# Mutating a minibinder against a Streptomyces phosphotransferase family protein

The target was a phosphotransferase family protein from the Streptomyces griseus group, possibly a single domain of it, and the binder was a 72-residue minibinder.

Target sequence: MIEEALTDPRRFRAESGPYAQRCQALLTTNYAALQAVLEHFDSGTAQLASDASTAATVVTHGEPHAGNILDPGGRTLLVDWDTVALAPPERDLWLATDAPEDLSRYAELTGHHPDPALLAYYELRWALDDMAAALDVFGDRHPDTADTRQAWDGLVDAVTALTSGAAGVGR

Starting binder sequence: MPFYFFSKIFLKIHPPIPPGDSEDDKRLRELAQELVNVLKGTHTEEDYEENEEEINEIVDEFLEVTAKVQSQ

Backbone model:
């Protein structure tokens, strides 16, 4: 899914819409930093594949954020299981909480101690998937609307976060 | 998003599935796959209501077998 070609500035043609040239400039400016992030991500993906036979495996939701949590009648319900899959629990945990005490509580309740490297891997994967989806919008024909303006702001924020954190990644 | 806000089903399905080949380990993997299959059709609160009995039966057996494996 996340490939070196996704960040190629040449894919953004001016006739596609008003954000295409901005995407080209954004990717060109951040090229080296984004390539370092992608190399680090690929290394993490390879490590996960190497560890697959020994990794903890659970049923995971894939997108356990507040938008998928309902409280009907005081009952907490997790909905929209489109991406349910067997995977390490860190696939859900990085998004479900950012508090160390919640992770400790998870370990006490389940016996599994979350791996910080795997938490960081899934967070990075999510950020890269968000960036890729936004780039696809602007690589295709797109109008200038409130929705595409919001998507552009989100893309800039995502690239900024990825490249600011990347200063220490993979060293 | 504090962890305790999650559905109780979320907490029930997160105990690790052991990688071993015992009959109990195999049963846990089967139950986990059955739960994945049911959950893929469970998008809304109404879907949960329709599937709840099946989900609860799977989860109850999963937890029972998990407790047996952990006591060994």
């Amino acid at each position: 899914m996340i490939e070196e070609a996704l960040t190629d500035p040449r894919r953004f043609r001016a006739e596609s819409g008003p954000y295409a040239q901005r995407c080209q400039a954004l990717l060109t400016t951040n090229y080296a930093a984004l390539q370092a992030v992608l190399e680090h991500f690929d290394s993490g993906t390879a490590q996960l594949a190497s560890d697959a036979s020994t990794a903890a495996t659970v049923v995971t939701h894939g997108e356990p954020h507040a938008g998928n949590i309902l409280d009907p009648g005081g009952r907490t319900l997790l909905v929209d299981w489109d991406t349910v899959a067997l995977a390490p629990p860190e696939r859900d945990l990085w998004l479900a909480t950012d508090a160390p005490e919640d992770l400790s509580r998870y370990a006490e309740l389940t016996g599994h101690h979350p791996d910080p490297a795997l938490l960081a891997y899934y967070e990075l994967r999510w950020a890269l998937d968000d960036m890729a989806a936004a780039l696809d919008v602007f690589g295709d024909r797109h109008p200038d609307t409130a929705d595409t303006r919001q998507a552009w702001d989100g893309l800039v924020d995502a690239v900024t976060a990825l490249t600011s954190g990347a200063a220490g990644v993979g060293r | 998003m504090p962890f305790y806000f999650f559905s109780k089903i979320f907490l029930k399905i997160h105990p690790p599935i052991p990688p071993g080949d015992s009959e109990d380990d195999k049963r846990l993997r089967e139950l986990a796959q059955e739960l994945v299959n049911v959950l893929k059709g469970t998008h809304t609160e109404e879907d949960y209501e329709e599937n709840e009995e099946e989900i609860n039966e799977i989860v109850d057996e999963f937890l029972e077998v998990t407790a047996k494996v952990q006591s060994q």

The site on the target combined a short strand carrying Val58 and Val59, loops carrying Thr57, Leu78, Asp80, Trp81 and Val84, and a helical surface presenting Asp92, Leu93, Ala96, Asp102 and Tyr106. The binder approached with three helices and their connecting loops. Its first helix offered Phe3, Phe6, Phe10 and Ile13, and the following loop supplied His14 and Ile17. Val36, Leu39 and Lys40 on its second helix met the target around Val84, while its third helix reached the target's Arg75 and Leu77.

All structures and outcomes here were computed, and none was measured in an assay. Each design was made from the best design so far and compared with it.

## Ile13His and His14Tyr

With Ile13His and His14Tyr, the binder was predicted to grip the target less well. Originally, Ile13 at the end of the binder's first helix lay against the target's Val59. The binder's His14 touched the target's Val58 and Pro89 and made hydrogen bonds to Asp92 and Tyr106.

The variant could not be placed reliably, so its contacts were unknown. A polar ring may have been a poor neighbour for valine, or tyrosine may have been too long to reproduce histidine's hydrogen bonds. The two effects could not be separated, and the pair was dropped.

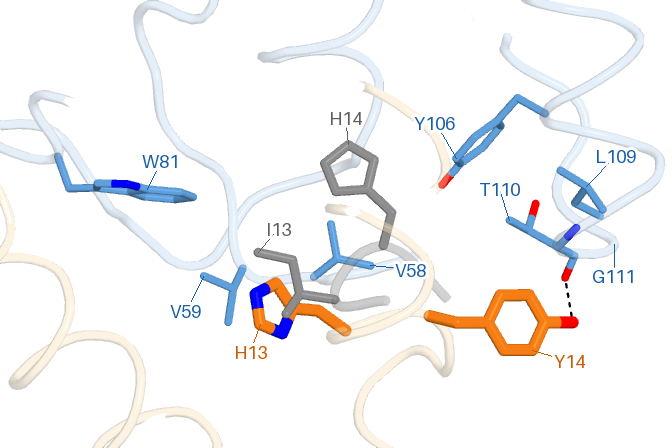
Ile13His and His14Tyr are shown near the target's Val58, Val59, Trp81 and Tyr106, with old side chains gray, new ones orange and target residues blue. In every panel, a dashed line is a polar contact in that particular model; only those that persist from model to model count as bonds in the text.

## Phe10Tyr

For the Phe10Tyr variant, predicted binding remained about the same. Phe10, in the binder's first helix, rested against the target's Leu78 and Asp92. Tyrosine kept both contacts and added a hydrogen bond to Asp92, while the binder's His14 gained one to the backbone of the target's Val59.

A new hydrogen bond often does little more than replace one to water, which may explain the lack of benefit. Phe10 stayed.

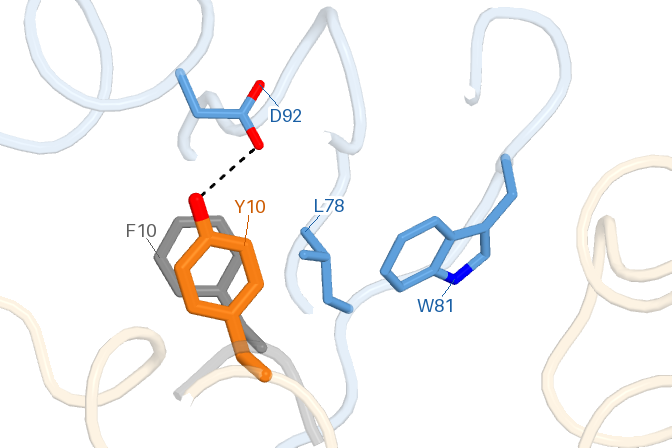
Phe10Tyr is shown with the target's Leu78, Trp81 and Asp92.

## His14Ile and Leu35Tyr

Predicted affinity declined with His14Ile and Leu35Tyr. Isoleucine could not supply the side-chain hydrogen bonds that His14 had made to the target's Asp92 and Tyr106. In the binder's second helix, Leu35 had only grazed the target's Val59, and tyrosine put a larger group there.

Again no trustworthy bound arrangement emerged, and neither mutation was kept. Both designs that replaced His14 had fared this way, suggesting that its polar contacts mattered, although each carried another mutation.

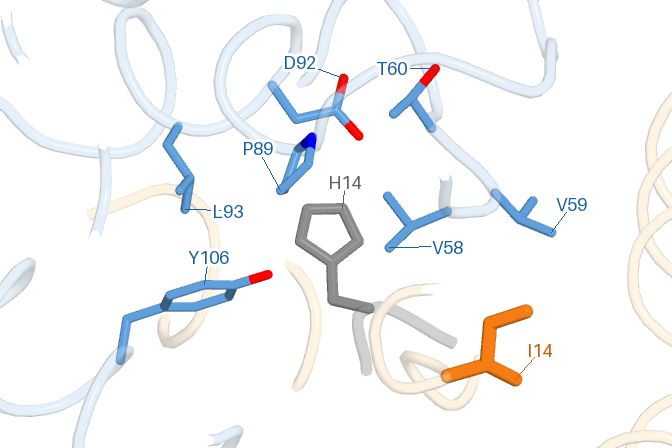
His14Ile is shown near the target's Val58, Pro89, Asp92 and Tyr106, with the variant laid onto the earlier design's pose.

## Lys40Tyr

The Lys40Tyr variant was expected to bind about as well as the best design so far. Lys40, in the binder's second helix, leaned on the target's Val84. Tyrosine reached both Val84 and Asp82, and the binder's His43 also settled against Asp82.

Either a lysine's hydrocarbon stem or an aromatic ring can cover a valine, and the extra contact apparently added little. Lys40 was retained.

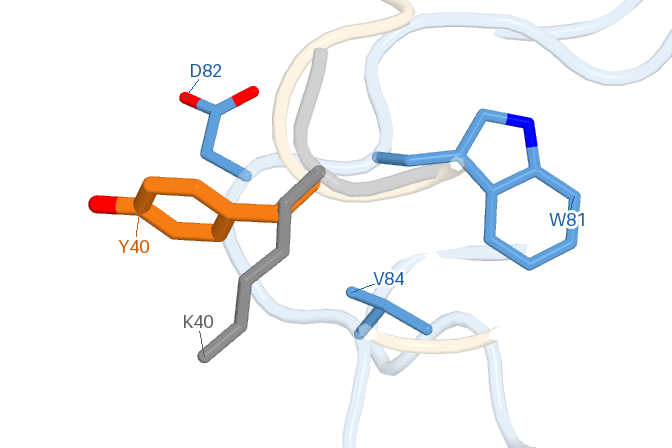
Lys40Tyr is shown beside the target's Trp81, Asp82 and Val84.

## Phe3His

Phe3His left modelled binding essentially unchanged. Near the start of the binder's first helix, Phe3 had touched the target's Asp102 and Tyr106, whereas histidine made no lasting contact. The ring's contacts therefore seemed to contribute little. The mutation was not adopted.

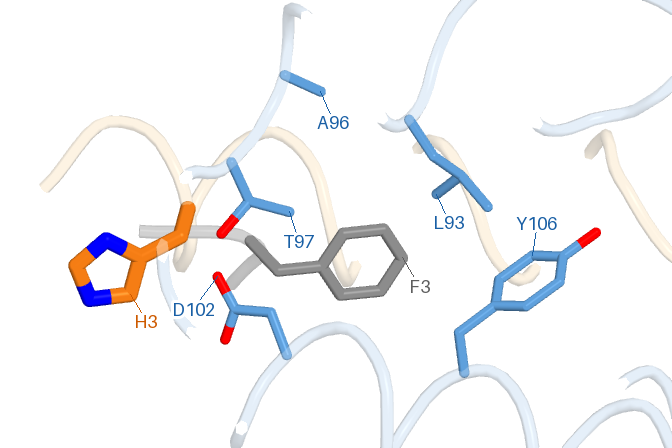
Phe3His is shown with the target's Leu93, Ala96, Asp102 and Tyr106.

## Pro15Gln

With Pro15Gln, the binder was predicted to grip the target far better. Pro15, in the loop after the binder's first helix, had only brushed the target's Val58. Glutamine brushed Thr57 and Val58, a difference too small to explain the gain.

Proline restricts backbone angles and lacks an amide hydrogen. Replacing it may have let the loop seat the neighbouring His14 and Ile17 more comfortably. This became the best design so far, and Gln15 was carried forward.

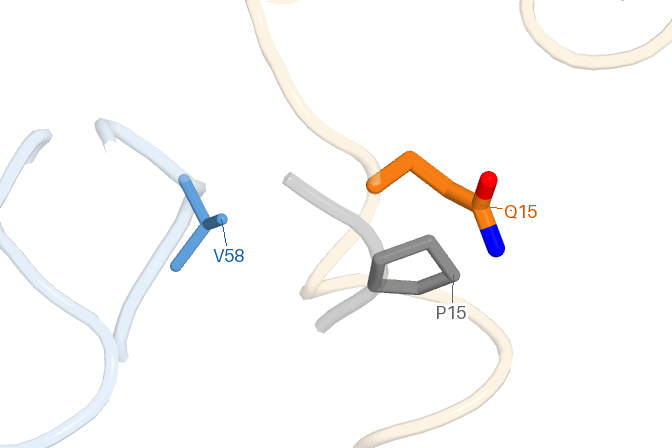
Pro15Gln is shown next to the target's Val58.

## Ile17Met

For the Ile17Met variant, predicted binding deteriorated sharply. The binder's Ile17 formed a backbone-to-backbone hydrogen bond with the target's Thr57, and it nestled against Thr57 and Val58. Methionine kept the bond and the Thr57 contact but exchanged Val58 for Leu86.

Isoleucine branches close to the backbone and favors an extended conformation. The longer, more flexible methionine probably fitted less well beside the target's strand. Ile17 stayed.

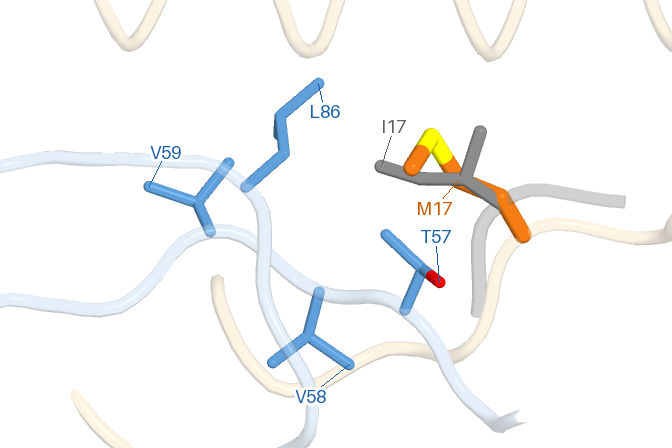
Ile17Met is shown with the target's Thr57, Val58, Val59 and Leu86.

## Phe3Leu and Ile17Thr

Computed affinity fell with Phe3Leu and Ile17Thr. Leucine lost the contact that the binder's Phe3 had made with the target's Asp102. Thr17 kept the backbone pairing with the target's Thr57 and added a hydrogen bond to that residue's backbone, but it no longer lay snugly against Thr57 and Val58.

Threonine is branched like isoleucine, yet smaller and polar. Both replacements at position 17 had lost the Val58 contact, making that a plausible cause, though this pair did not isolate it. The design was set aside.

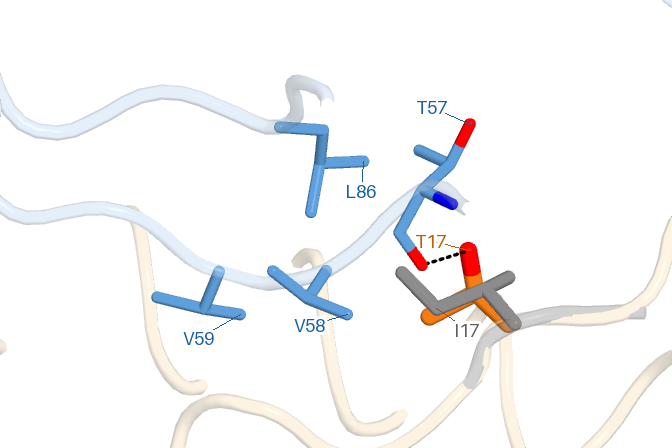
Ile17Thr is shown near the target's Thr57, Val58, Val59 and Leu86.

## Ile9Met and Leu39Trp

The variant carrying Ile9Met and Leu39Trp was expected to bind much more weakly. Ile9, in the binder's first helix, had no persistent contact with the target, while methionine reached the target's Trp81. In the binder's second helix, Trp39 touched the target's Trp81 and Val84, as Leu39 had.

Nearby, the binder's His43 lost its backbone hydrogen bond with the target's Asp80. Added bulk around Trp81, from either mutation or both, may have pushed these loops apart. Neither was kept.

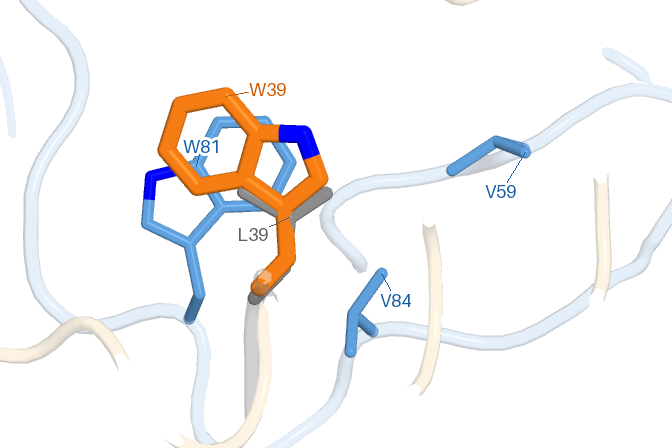
Leu39Trp is shown with the target's Val59, Trp81 and Val84.

## Phe5Ile and Leu39Ile

Phe5Ile and Leu39Ile together gave a weaker predicted binder. Phe5, in the binder's first helix, had not consistently touched the target, whereas isoleucine met the target's Ala96 and Asp102. Ile39 preserved the contacts with the target's Trp81 and Val84.

The contacts did not explain the loss. Isoleucine suits a helix less well than leucine or phenylalanine, so either mutation might have unsettled the binder. The pair was discarded.

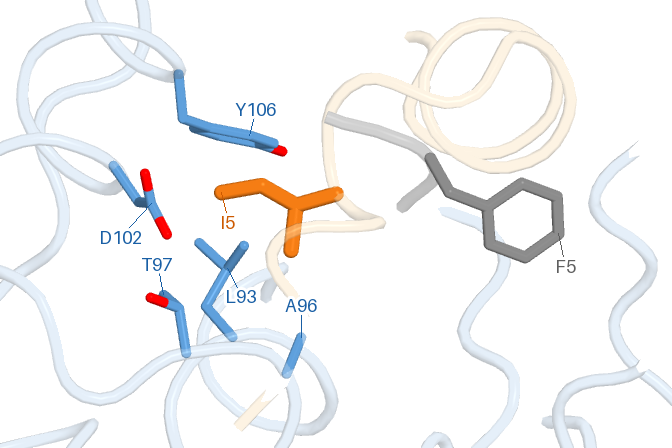
Phe5Ile is shown near the target's Leu93, Ala96, Asp102 and Tyr106, with the old binder laid onto the new pose.

## Phe6Val

With Phe6Val, the binder's predicted grip was about the same. Phe6, in the first helix, had touched the target's Pro64 and Ala96 in the starting design but had no stable partner in the best design so far. Valine reached the target's Ile69, and the binder's Phe3 gained contact with the target's Leu93.

A large ring was apparently unnecessary at position 6 in this setting. The mutation was not carried forward.

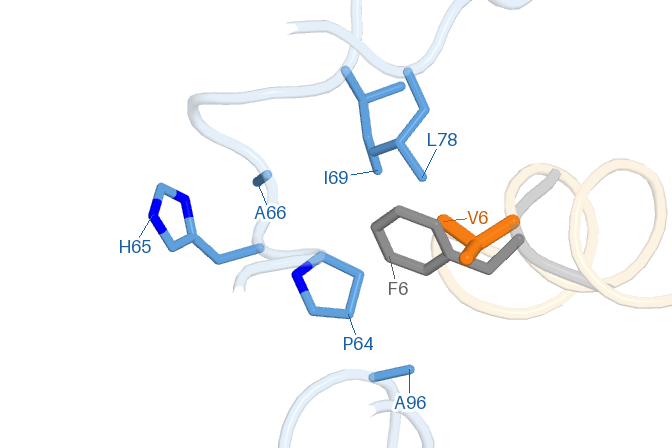
Phe6Val is shown among the target's Pro64, His65, Ile69, Leu78 and Ala96.

## Leu35Phe

For the Leu35Phe variant, predicted binding deteriorated. In the best design so far, Leu35 sat against the target's Val59. Phenylalanine did too, and the binder's Phe3 gained contact with the target's Tyr106, so no lost contact accounted for the result.

A broad, rigid ring may have fitted poorly between the binder's second helix and the target's strand. That would also be consistent with the earlier design containing Leu35Tyr. Leu35 was retained.

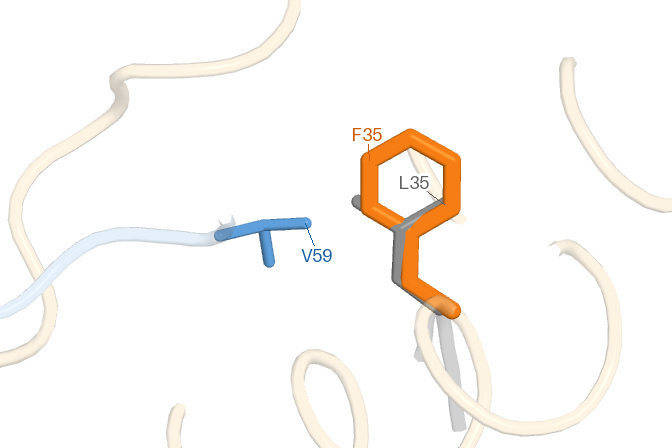
Leu35Phe is shown beside the target's Val59.

## Phe3Trp and Pro16Ala

Predicted affinity showed no real change with Phe3Trp and Pro16Ala. Where the binder's Phe3 had touched only the target's Asp102, tryptophan spread across Leu93, Ala96, Thr97, Asp102 and Tyr106. In the binder's loop, Ala16 skimmed the target's Thr57 and Val58 just as Pro16 had.

Unless the mutations offset each other, covering more of this surface brought no reward, and neither did removing this proline. The pair was not adopted.

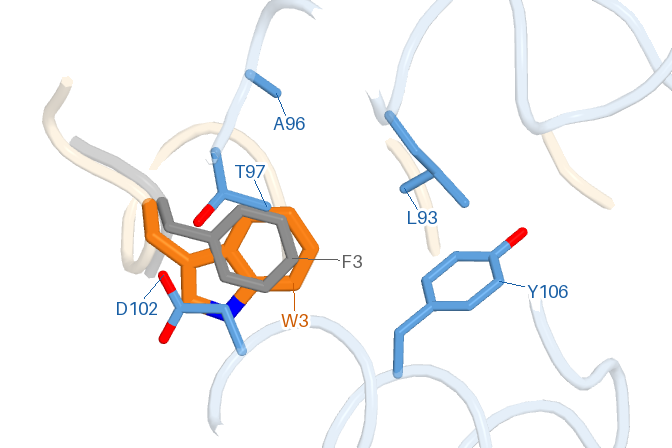
Phe3Trp is shown with the target's Leu93, Ala96, Thr97, Asp102 and Tyr106.

## Phe10Lys

The Phe10Lys variant was expected to bind far less well. The binder's Phe10 had rested against the target's Asp92, so a salt bridge might have seemed possible, but lysine found no lasting partner. New contacts between the binder's Ala32 and the target's Leu86, and between the binder's Val36 and the target's Ala85, did not compensate.

The target's Asp92 lay among nonpolar residues such as Leu93 and Ala96. Since tyrosine had been tolerated, this spot probably needed an aromatic ring more than a complementary charge. Phe10 stayed.

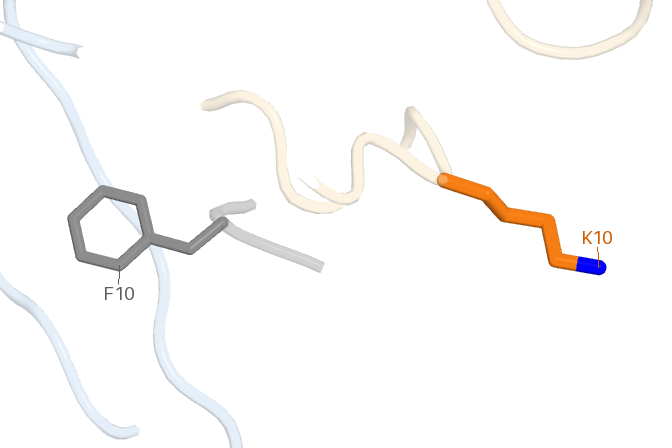
Phe10Lys is shown with the old binder laid onto the new pose and no target residue close enough to be drawn.

## Phe3Ala

Phe3Ala made no appreciable difference to modelled binding. Removing the ring cost the binder its contact with the target's Asp102, and alanine made no consistent contact in its place. Together with the histidine and tryptophan designs, this suggested that position 3 contributed little whatever its size. Phe3 remained.

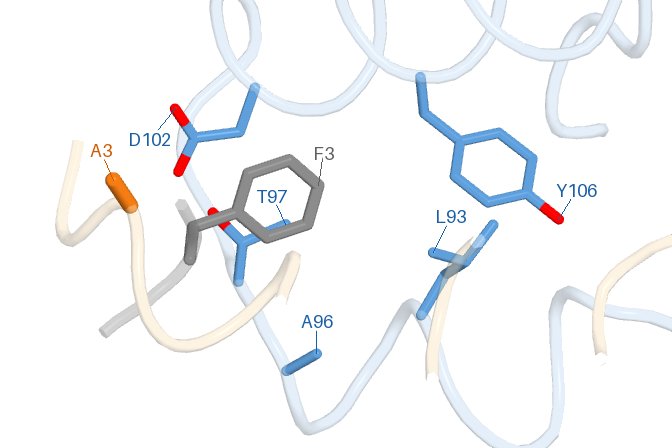
Phe3Ala is shown near the target's Leu93, Ala96, Asp102 and Tyr106.

## Phe6Arg and Ile9Thr

With Phe6Arg and Ile9Thr, the binder was predicted to hold the target about as well as before. Neither position had a regular target partner before or after mutation. The binder's Phe3 moved from the target's Asp102 to Ile69, while the binder's Tyr4 met the target's Leu93 and Tyr106.

The start of the first helix seemed able to rearrange, which may explain its tolerance of charged and polar side chains. The pair was not kept.

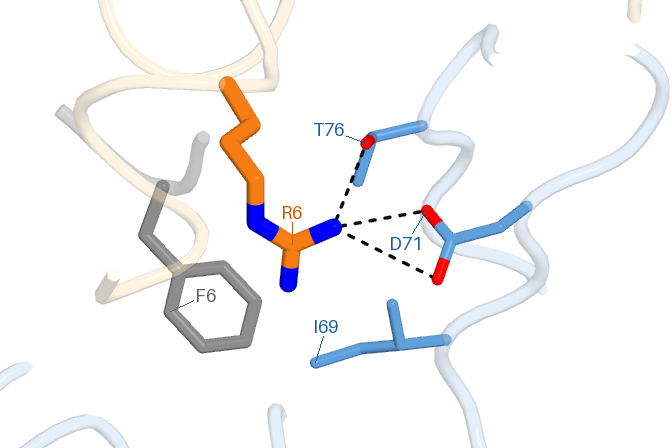
Phe6Arg is shown near the target's Ile69, Asp71 and Thr76, with the old binder laid onto the new pose.

## Pro19Lys and His43Gln

For the variant with Pro19Lys and His43Gln, predicted binding improved. Pro19, in the loop after the binder's first helix, had only just reached the target's Ser53. Lysine lay along Ser53 and Thr54 and formed hydrogen bonds to Thr57 and to the backbones of Ala52 and Ala55. A long side chain ending in an amino group is well suited to reaching exposed backbone carbonyls.

After the binder's second helix, Gln43 preserved His43's backbone hydrogen bond with the target's Asp80. It lost the hydrogen bond to Asp82 but rested against both aspartates. Lysine's new bonds offered a plausible explanation, although neither mutation was tried alone. Both were carried forward.

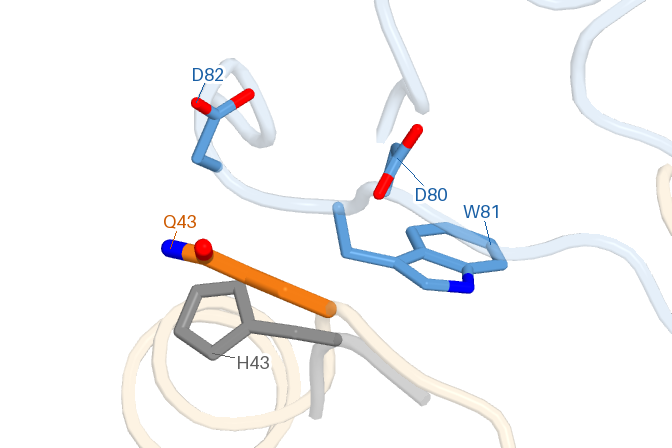
His43Gln is shown with the target's Asp80, Trp81 and Asp82.

## The final design

The best design overall carried Pro15Gln, Pro19Lys and His43Gln. It was predicted to bind far better than the starting design, with a confidently modelled interface.

Final binder sequence: MPFYFFSKIFLKIHQPIPKGDSEDDKRLRELAQELVNVLKGTQTEEDYEENEEEINEIVDEFLEVTAKVQSQ

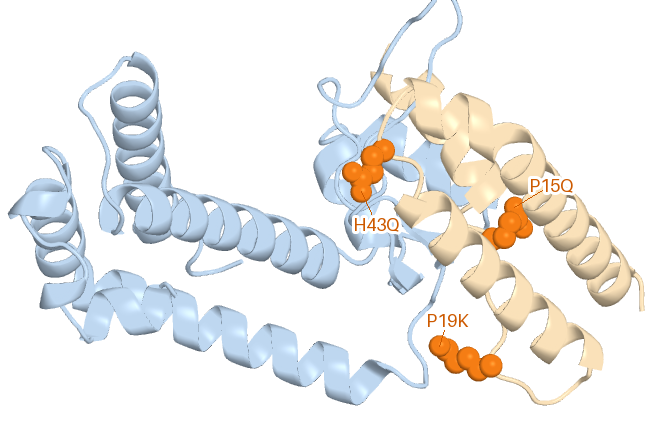
The whole final complex is shown with the target pale blue, the binder pale orange and the side chains that differ from the start as orange spheres.

## What this target wants from a binder

The predictions favored a binder whose backbone paired with the target's loops and strand. In the final model, the binder's Ile13, Ile17, Thr42 and Gln43 made backbone hydrogen bonds with the target's Val59, Thr57, Trp81 and Asp80, respectively.

Among binder side chains, they favored an aromatic ring at position 10, beside the target's Asp92, and a branched hydrophobic isoleucine at 17, against Val58. Glutamine was strongly preferred to proline at 15. Paired mutations gave less direct support for Ile13, for His14 bonded to the target's Asp92 and Tyr106, and for Lys19 with Gln43. Leucine was the safest choice at 35, against the target's Val59, and probably at 39, against Trp81 and Val84.

Binder positions 3, 6 and 40 tolerated substitution, and extra contacts there brought no predicted gain. The predictions argued against lysine at 10, methionine at 17, aromatic rings at 35 and, more tentatively, added bulk around the target's Trp81.